The binder covers a mostly helical surface of Vibrio flavodoxin, where a hydrophobic patch is bordered by charged residues and by loops bearing phenylalanines. It is a 76-residue minibinder that meets this surface with helices 1 and 3. All structures and binding effects described here are computed rather than measured.

Target sequence: MSITSLPISDIKNQWLFQHVDVKFPTKESLVGKALYQARLSQAEYRNWSEHKANPVEIFAPDDVYLVDFHRLTVMFSLLQSSWWSDEKEKANVLEFFTQIILSDPCELYVGFIGGKPISAAIVTRSDDTLLVSDFACDHDLISQLNHSIETVRDSFIVDLIERKATTDSADISVYIELM

Starting binder: MSEEEKEELAGYRYAIIMLGRLLEEGALSNFSKEEIKELVYLLARSAEARRAFLKVIMYGDDEELERFKKKYLKER

Backbone model:
Amino acid sequence: MSITSLPISDIKNQWLFQHVDVKFPTKESLVGKALYQARLSQAEYRNWSEHKANPVEIFAPDDVYLVDFHRLTVMFSLLQSSWWSDEKEKANVLEFFTQIILSDPCELYVGFIGGKPISAAIVTRSDDTLLVSDFACDHDLISQLNHSIETVRDSFIVDLIERKATTDSADISVYIELM
Amino acid sequence: MSEEEKEELAGYRYAIIMLGRLLEEGALSNFSKEEIKELVYLLARSAEARRAFLKVIMYGDDEELERFKKKYLKER
Repeated sequence: MSITSLPISDIKNQWLFQHVDVKFPTKESLVGKALYQARLSQAEYRNWSEHKANPVEIFAPDDVYLVDFHRLTVMFSLLQSSWWSDEKEKANVLEFFTQIILSDPCELYVGFIGGKPISAAIVTRSDDTLLVSDFACDHDLISQLNHSIETVRDSFIVDLIERKATTDSADISVYIELM
Repeated sequence: MSEEEKEELAGYRYAIIMLGRLLEEGALSNFSKEEIKELVYLLARSAEARRAFLKVIMYGDDEELERFKKKYLKER
């Protein structure tokens, strides 16, 4: 069952937007925020337990990285910009995402295949709830894998959930953002 | 404050924060002290240069880095 409003998604969005809700934002970052918000308006949320996933073993455990330094935040941001085809829009979205300061309650992840960055997502924790949101991928590299974007997404989400299960209690409700 | 002054402050805020974080984690080792000073000015004033810089620090080899320096920074 799809959900169009979810409290943990509001937590993630507030966390994301506060990085550019500053006294002197660049105009490019504000345009990027608006582009992101327009895309976000199409989001739906689903409990992972109710999602019919068809994952494949694409990602080894060592191929999924928690972004823990600022240069990797740039790589994450480049992947996020791939949803926009116009070069000016890509640049503005890139500037928006590169304002991210690594902090709770959100973590950034990047997945690699053959040493190349191919997927990204945000994992947010609030109480006993986990949200995997903002999935992005390198569409050109995905086209070479003989897997659909949805299969790559679901495979990445499975890896992320498994990673969080080894560090958290078993009573976590997991939601995913679908666009 | 004029819109031009606000845009200038926003650009320098971006440049100082971005370069400061990269410097702290050792990601600017291929840039001299003088080149880093020029980067502050460059990145504050050019959105195009900001995108080019991010690409070169993420994916650039030595040849791409040298091309970036020749295009945007003073010759040493």

Each mutant is made from, and compared with, the best design so far, called the incumbent. Residues belong to the binder unless marked as the target's.

## Mutant 1

With Ala10 to Asp, Met18 to Ile and Asn30 to Gly, binding is expected to fall far below that of the starting design. Asp10 keeps alanine's place against target Phe24, Pro25 and Thr26, where a charge may be costly to bury. Ile18 only grazes target Thr98, on which methionine rests. Position 30 makes no lasting contact.

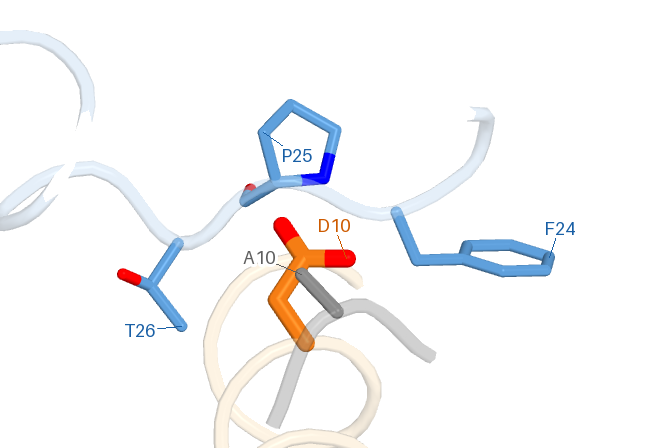
Ala10 to Asp beside target Phe24, Pro25 and Thr26, with the old side chain gray, the new one orange and target residues blue. In every panel, a dashed line is a polar contact in that particular model; the text follows the consensus of the predictions, so the two can differ.

## Mutant 2

Under Met1 to Ile, Leu9 to Met and Tyr59 to Arg, predicted binding is about the same, and the starting design stays. Both new hydrophobic residues still touch target Phe24. Arg59 gives up tyrosine's contacts with target Leu78 and Pro117, suggesting that these are dispensable.

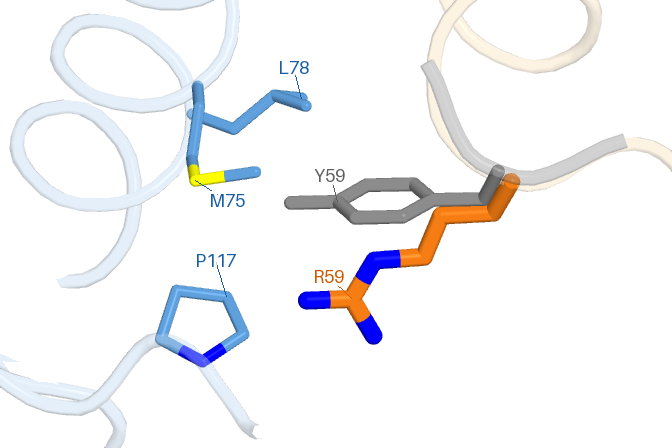
Tyr59 to Arg, with target Met75, Leu78 and Pro117.

## Mutant 3

The mutant with Lys6 to Arg, Met18 to Phe and Arg21 to Lys is predicted to bind more strongly and becomes the incumbent. Arg6 lies against target Phe24, which lysine only brushes. Phe18 trades target Thr98 for His70 and Val74, while Leu54 picks up that threonine. Lys21 retains target His70 and Ile101. Added packing against aromatic rings may explain the gain, but no mutation is isolated.

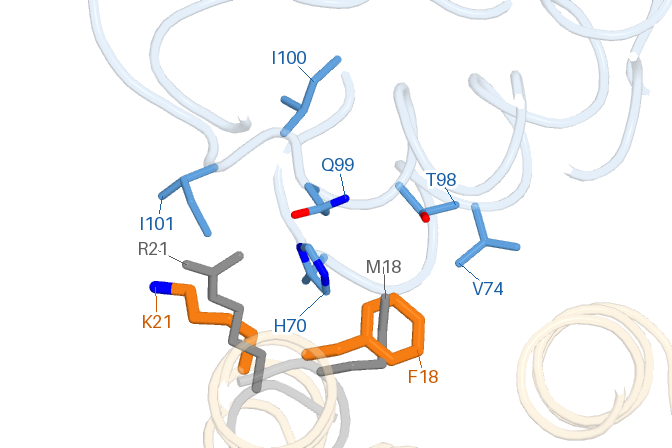
Met18 to Phe and Arg21 to Lys, with target His70, Val74, Thr98 and Ile101.

## Mutant 4

For Arg13 to Ile, Arg51 to Phe and Met58 to Gln, modelled affinity is severely compromised. Ile13 moves from target Val22 to Phe24, Phe51 adds target Leu94, and Gln58 loses target Val74 and the backbone hydrogen bond to target Arg71. The whole binder shifts and helix 1 sheds contacts, so blame is hard to assign.

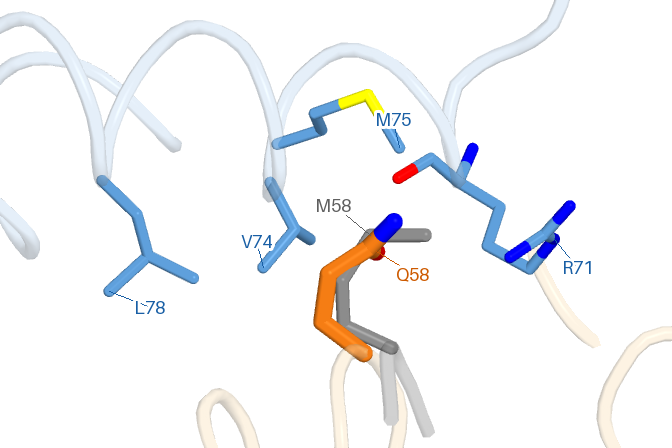
Met58 to Gln, with target Arg71, Val74, Met75 and Leu78.

## Mutant 5

After Glu7 to Trp, Arg51 to Glu and Met58 to Trp, computed binding hardly moves, and the incumbent stays. Trp7 adds target Thr26 and Leu30, and Trp58 adds target Leu72. Glu51, however, brings a like charge near target Glu87, which may offset the extra packing.

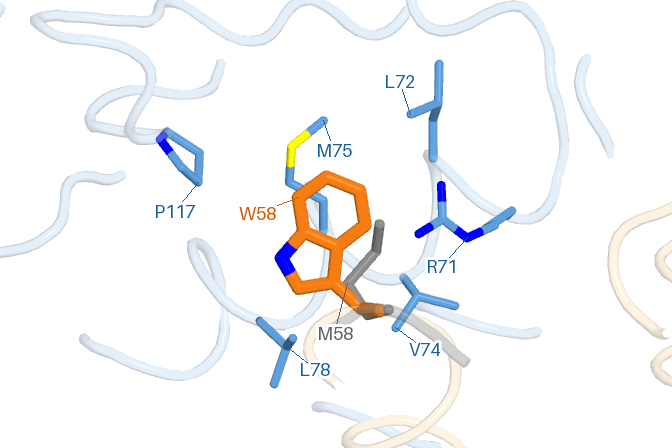
Met58 to Trp, with target Arg71, Leu72, Val74, Met75 and Leu78.

## Mutant 6

With Leu9 to Glu, Lys21 to Arg and Leu54 to Val, the binder's hold is predicted to loosen greatly. Glu9 sets a carboxylate against target Phe24, probably a poor substitute for leucine. Arg21 loses target Ile101, although it reaches that residue in the starting design. Val54 keeps leucine's partners and adds target Leu94, while Phe18 leaves target His70.

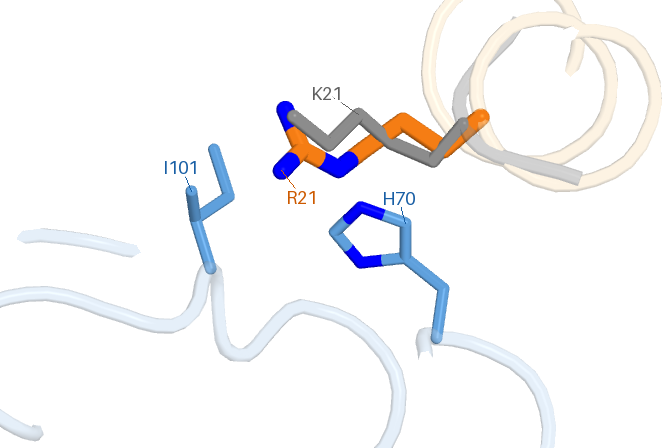
Lys21 to Arg, with target His70 and Ile101.

## Mutant 7

Once Ala10 to Lys, Arg50 to Ala and Tyr59 to Gln are introduced, binding is expected to decrease sharply. The mutant cannot be placed reliably, so only the old contacts offer clues. Alanine cannot replace Arg50's salt bridges to target Glu28 and Glu95, and lysine may crowd the target loop that Ala10 touches.

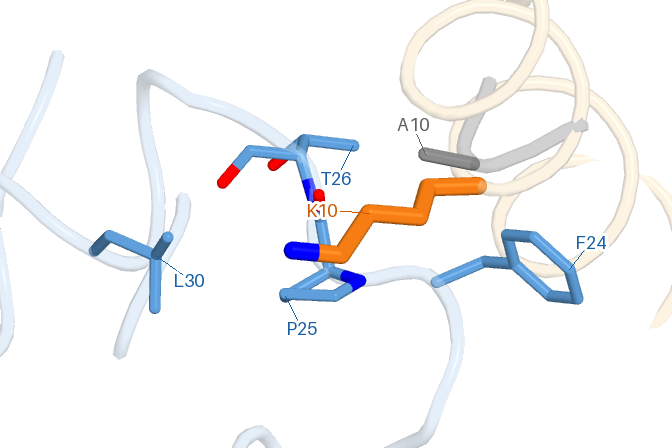
Ala10 to Lys, overlaid on the incumbent's pose, with target Phe24, Pro25, Thr26 and Leu30.

## Mutant 8

Under Phe18 to His, Lys21 to Asp and Glu25 to Pro, predicted binding is far worse, and the binder's position is uncertain. All three original residues touch target His70. Proline cannot reproduce Glu25's hydrogen bonds to the backbone of target His70 and Arg71, and may also distort helix 1.

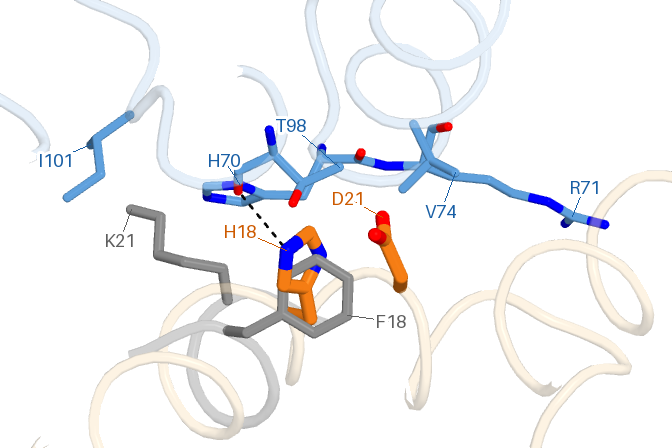
Phe18 to His and Lys21 to Asp, with target His70, Val74 and Ile101.

## Mutant 9

The mutant with Met1 to Ala, Arg13 to Gln and Glu25 to Lys is predicted to bind more weakly than the incumbent. Ala1 lets go of target Phe24. Lys25 still touches target Phe69 but loses glutamate's hydrogen bonds, as expected when a donor replaces an acceptor. New bonds to the target backbone, from Gln13 to target Phe24 and from Lys21 to target Thr98 and Ile100, apparently do not compensate.

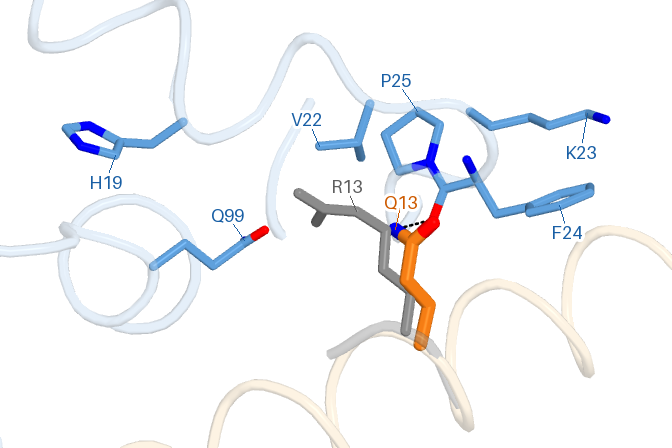
Arg13 to Gln, with target Val22, Phe24 and Gln99.

## Mutant 10

For Glu7 to Asn, Glu25 to Phe and Arg50 to Gln, modelled affinity is greatly reduced, and no dependable complex emerges. Glu7 originally rests on target Lys27. The likelier costs are Glu25's hydrogen bonds and Arg50's salt bridges, which their replacements cannot make.

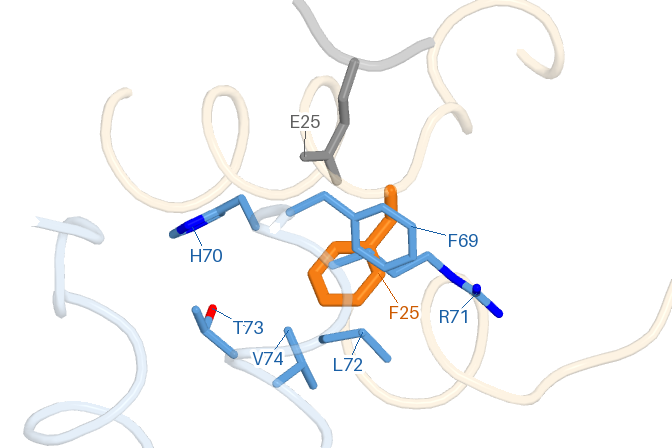
Glu25 to Phe, overlaid on the incumbent's pose, with target Phe69, His70 and Arg71.

## Mutant 11

After Phe18 to His, Glu25 to Gly and Arg50 to Lys, computed binding drops steeply, leaving the new contacts unresolved. Glycine has no side chain to reach the target backbone. Lysine keeps the positive charge, but may span target Glu28 and Glu95 less well than arginine's broad guanidinium group.

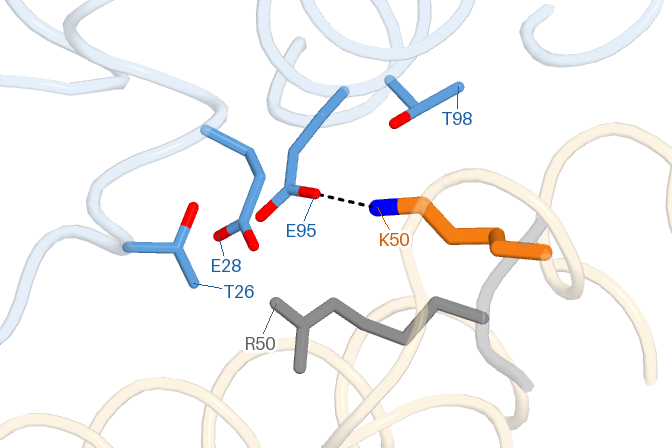
Arg50 to Lys, with target Glu28 and Glu95.

## Mutant 12

With Ala10 to His, Lys21 to Ser and Arg50 to Asn, the binder's hold is expected to loosen drastically, and its placement is again unreliable. Histidine may be too large beside target Pro25, serine is probably too short to reach target Ile101, and asparagine offers the target's glutamates no countercharge.

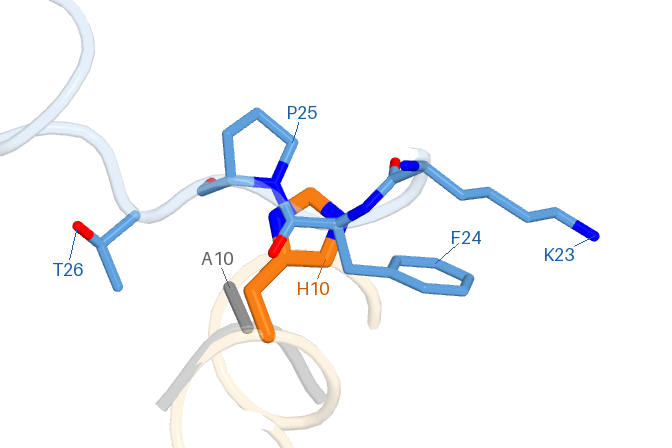
Ala10 to His, overlaid on the incumbent's pose, with target Phe24, Pro25 and Thr26.

## Mutant 13

Once Glu25 to Met, Arg51 to Glu and Met58 to Trp are combined, binding is expected to decrease greatly. Met25 touches target Arg71 but forfeits glutamate's hydrogen bonds, and position 58 loses its backbone bond to that arginine. The other two mutations are tolerated in mutant 5, which points to the loss of Glu25, although Trp7 may mask their cost there.

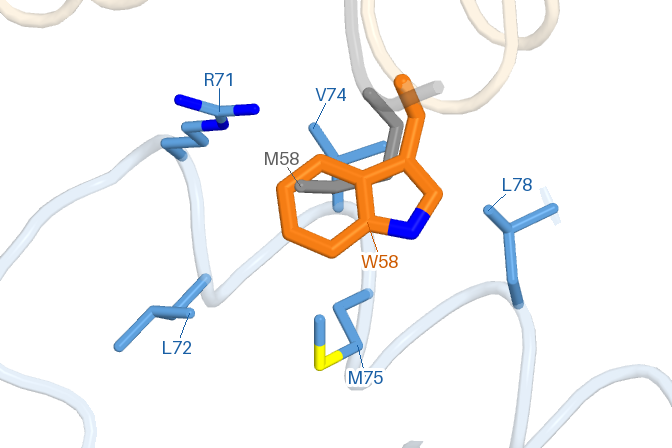
Met58 to Trp, with target Arg71, Val74, Met75 and Leu78.

## Mutant 14

Under Phe18 to Gln, Arg51 to Tyr and Met58 to Ala, predicted binding is better, making this the incumbent. Gln18 replaces ring packing with hydrogen bonds to target His70 and the backbone of target Thr98. Where Arg51 touches only target Ala91, Tyr51 also covers target Lys90 and Leu94 and hydrogen-bonds to target Glu87. Ala58 packs less extensively but keeps target Met75 and the backbone bond to target Arg71. The new hydrogen bonds plausibly help, though credit cannot be divided.

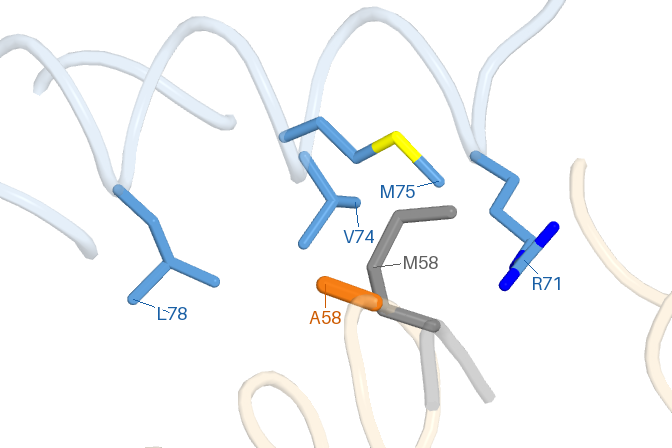
Met58 to Ala, with target Arg71, Val74, Met75 and Leu78.

## Mutant 15

The mutant with Glu3 to Arg, Glu7 to Asp and Ala10 to Val is predicted to bind more weakly than the incumbent. Arg3 loses a salt bridge to target Lys27, whereas Asp7 keeps one. Val10 retains alanine's partners, but its bulk may lift the helix, since Met1 and Leu9 leave target Phe24 and Arg13 leaves target Val22.

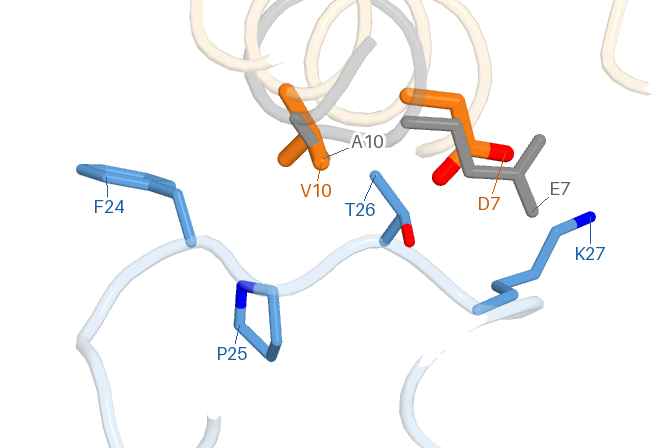
Ala10 to Val and Glu7 to Asp, with target Phe24, Pro25, Thr26 and Lys27.

## The final design

Mutant 14 is the best overall, with predicted binding far better than at the start. It carries Lys6 to Arg, Met18 to Gln (by way of Phe), Arg21 to Lys, Arg51 to Tyr and Met58 to Ala.

Final binder: MSEEEREELAGYRYAIIQLGKLLEEGALSNFSKEEIKELVYLLARSAEARYAFLKVIAYGDDEELERFKKKYLKER

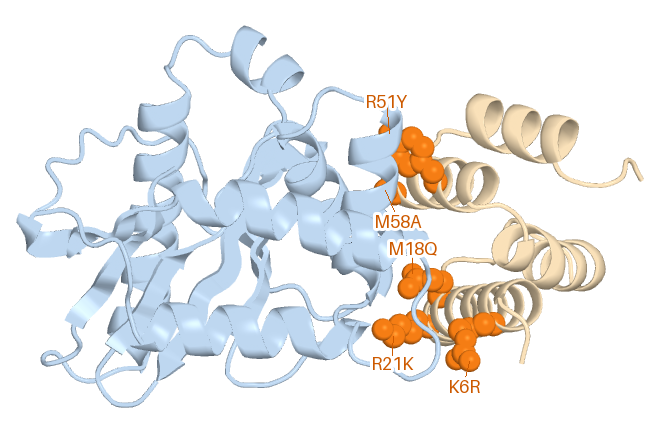
The final complex, with the target pale blue, the binder pale orange and side chains that differ from the start as orange spheres.

## What the target wants

The predictions favor Glu25 for the backbone of target His70 and Arg71, Arg50 between target Glu28 and Glu95, and a small Ala10 against the target's Phe24 loop. Every mutant altering one of these fares worse, though always alongside other mutations.

The best predicted combination adds a hydrogen-bonding Gln18 and a long Lys21 beside target His70, and Tyr51 along the target helix from Glu87 to Leu94. It also has Arg6 and a hydrophobic Leu9 on target Phe24, and acidic residues facing target Lys27. Position 58 can be small or large, and its backbone bond to target Arg71 may matter more than its bulk. The predictions argue against bulk or charge at position 10 and, more tentatively, against acids at positions 9 and 21.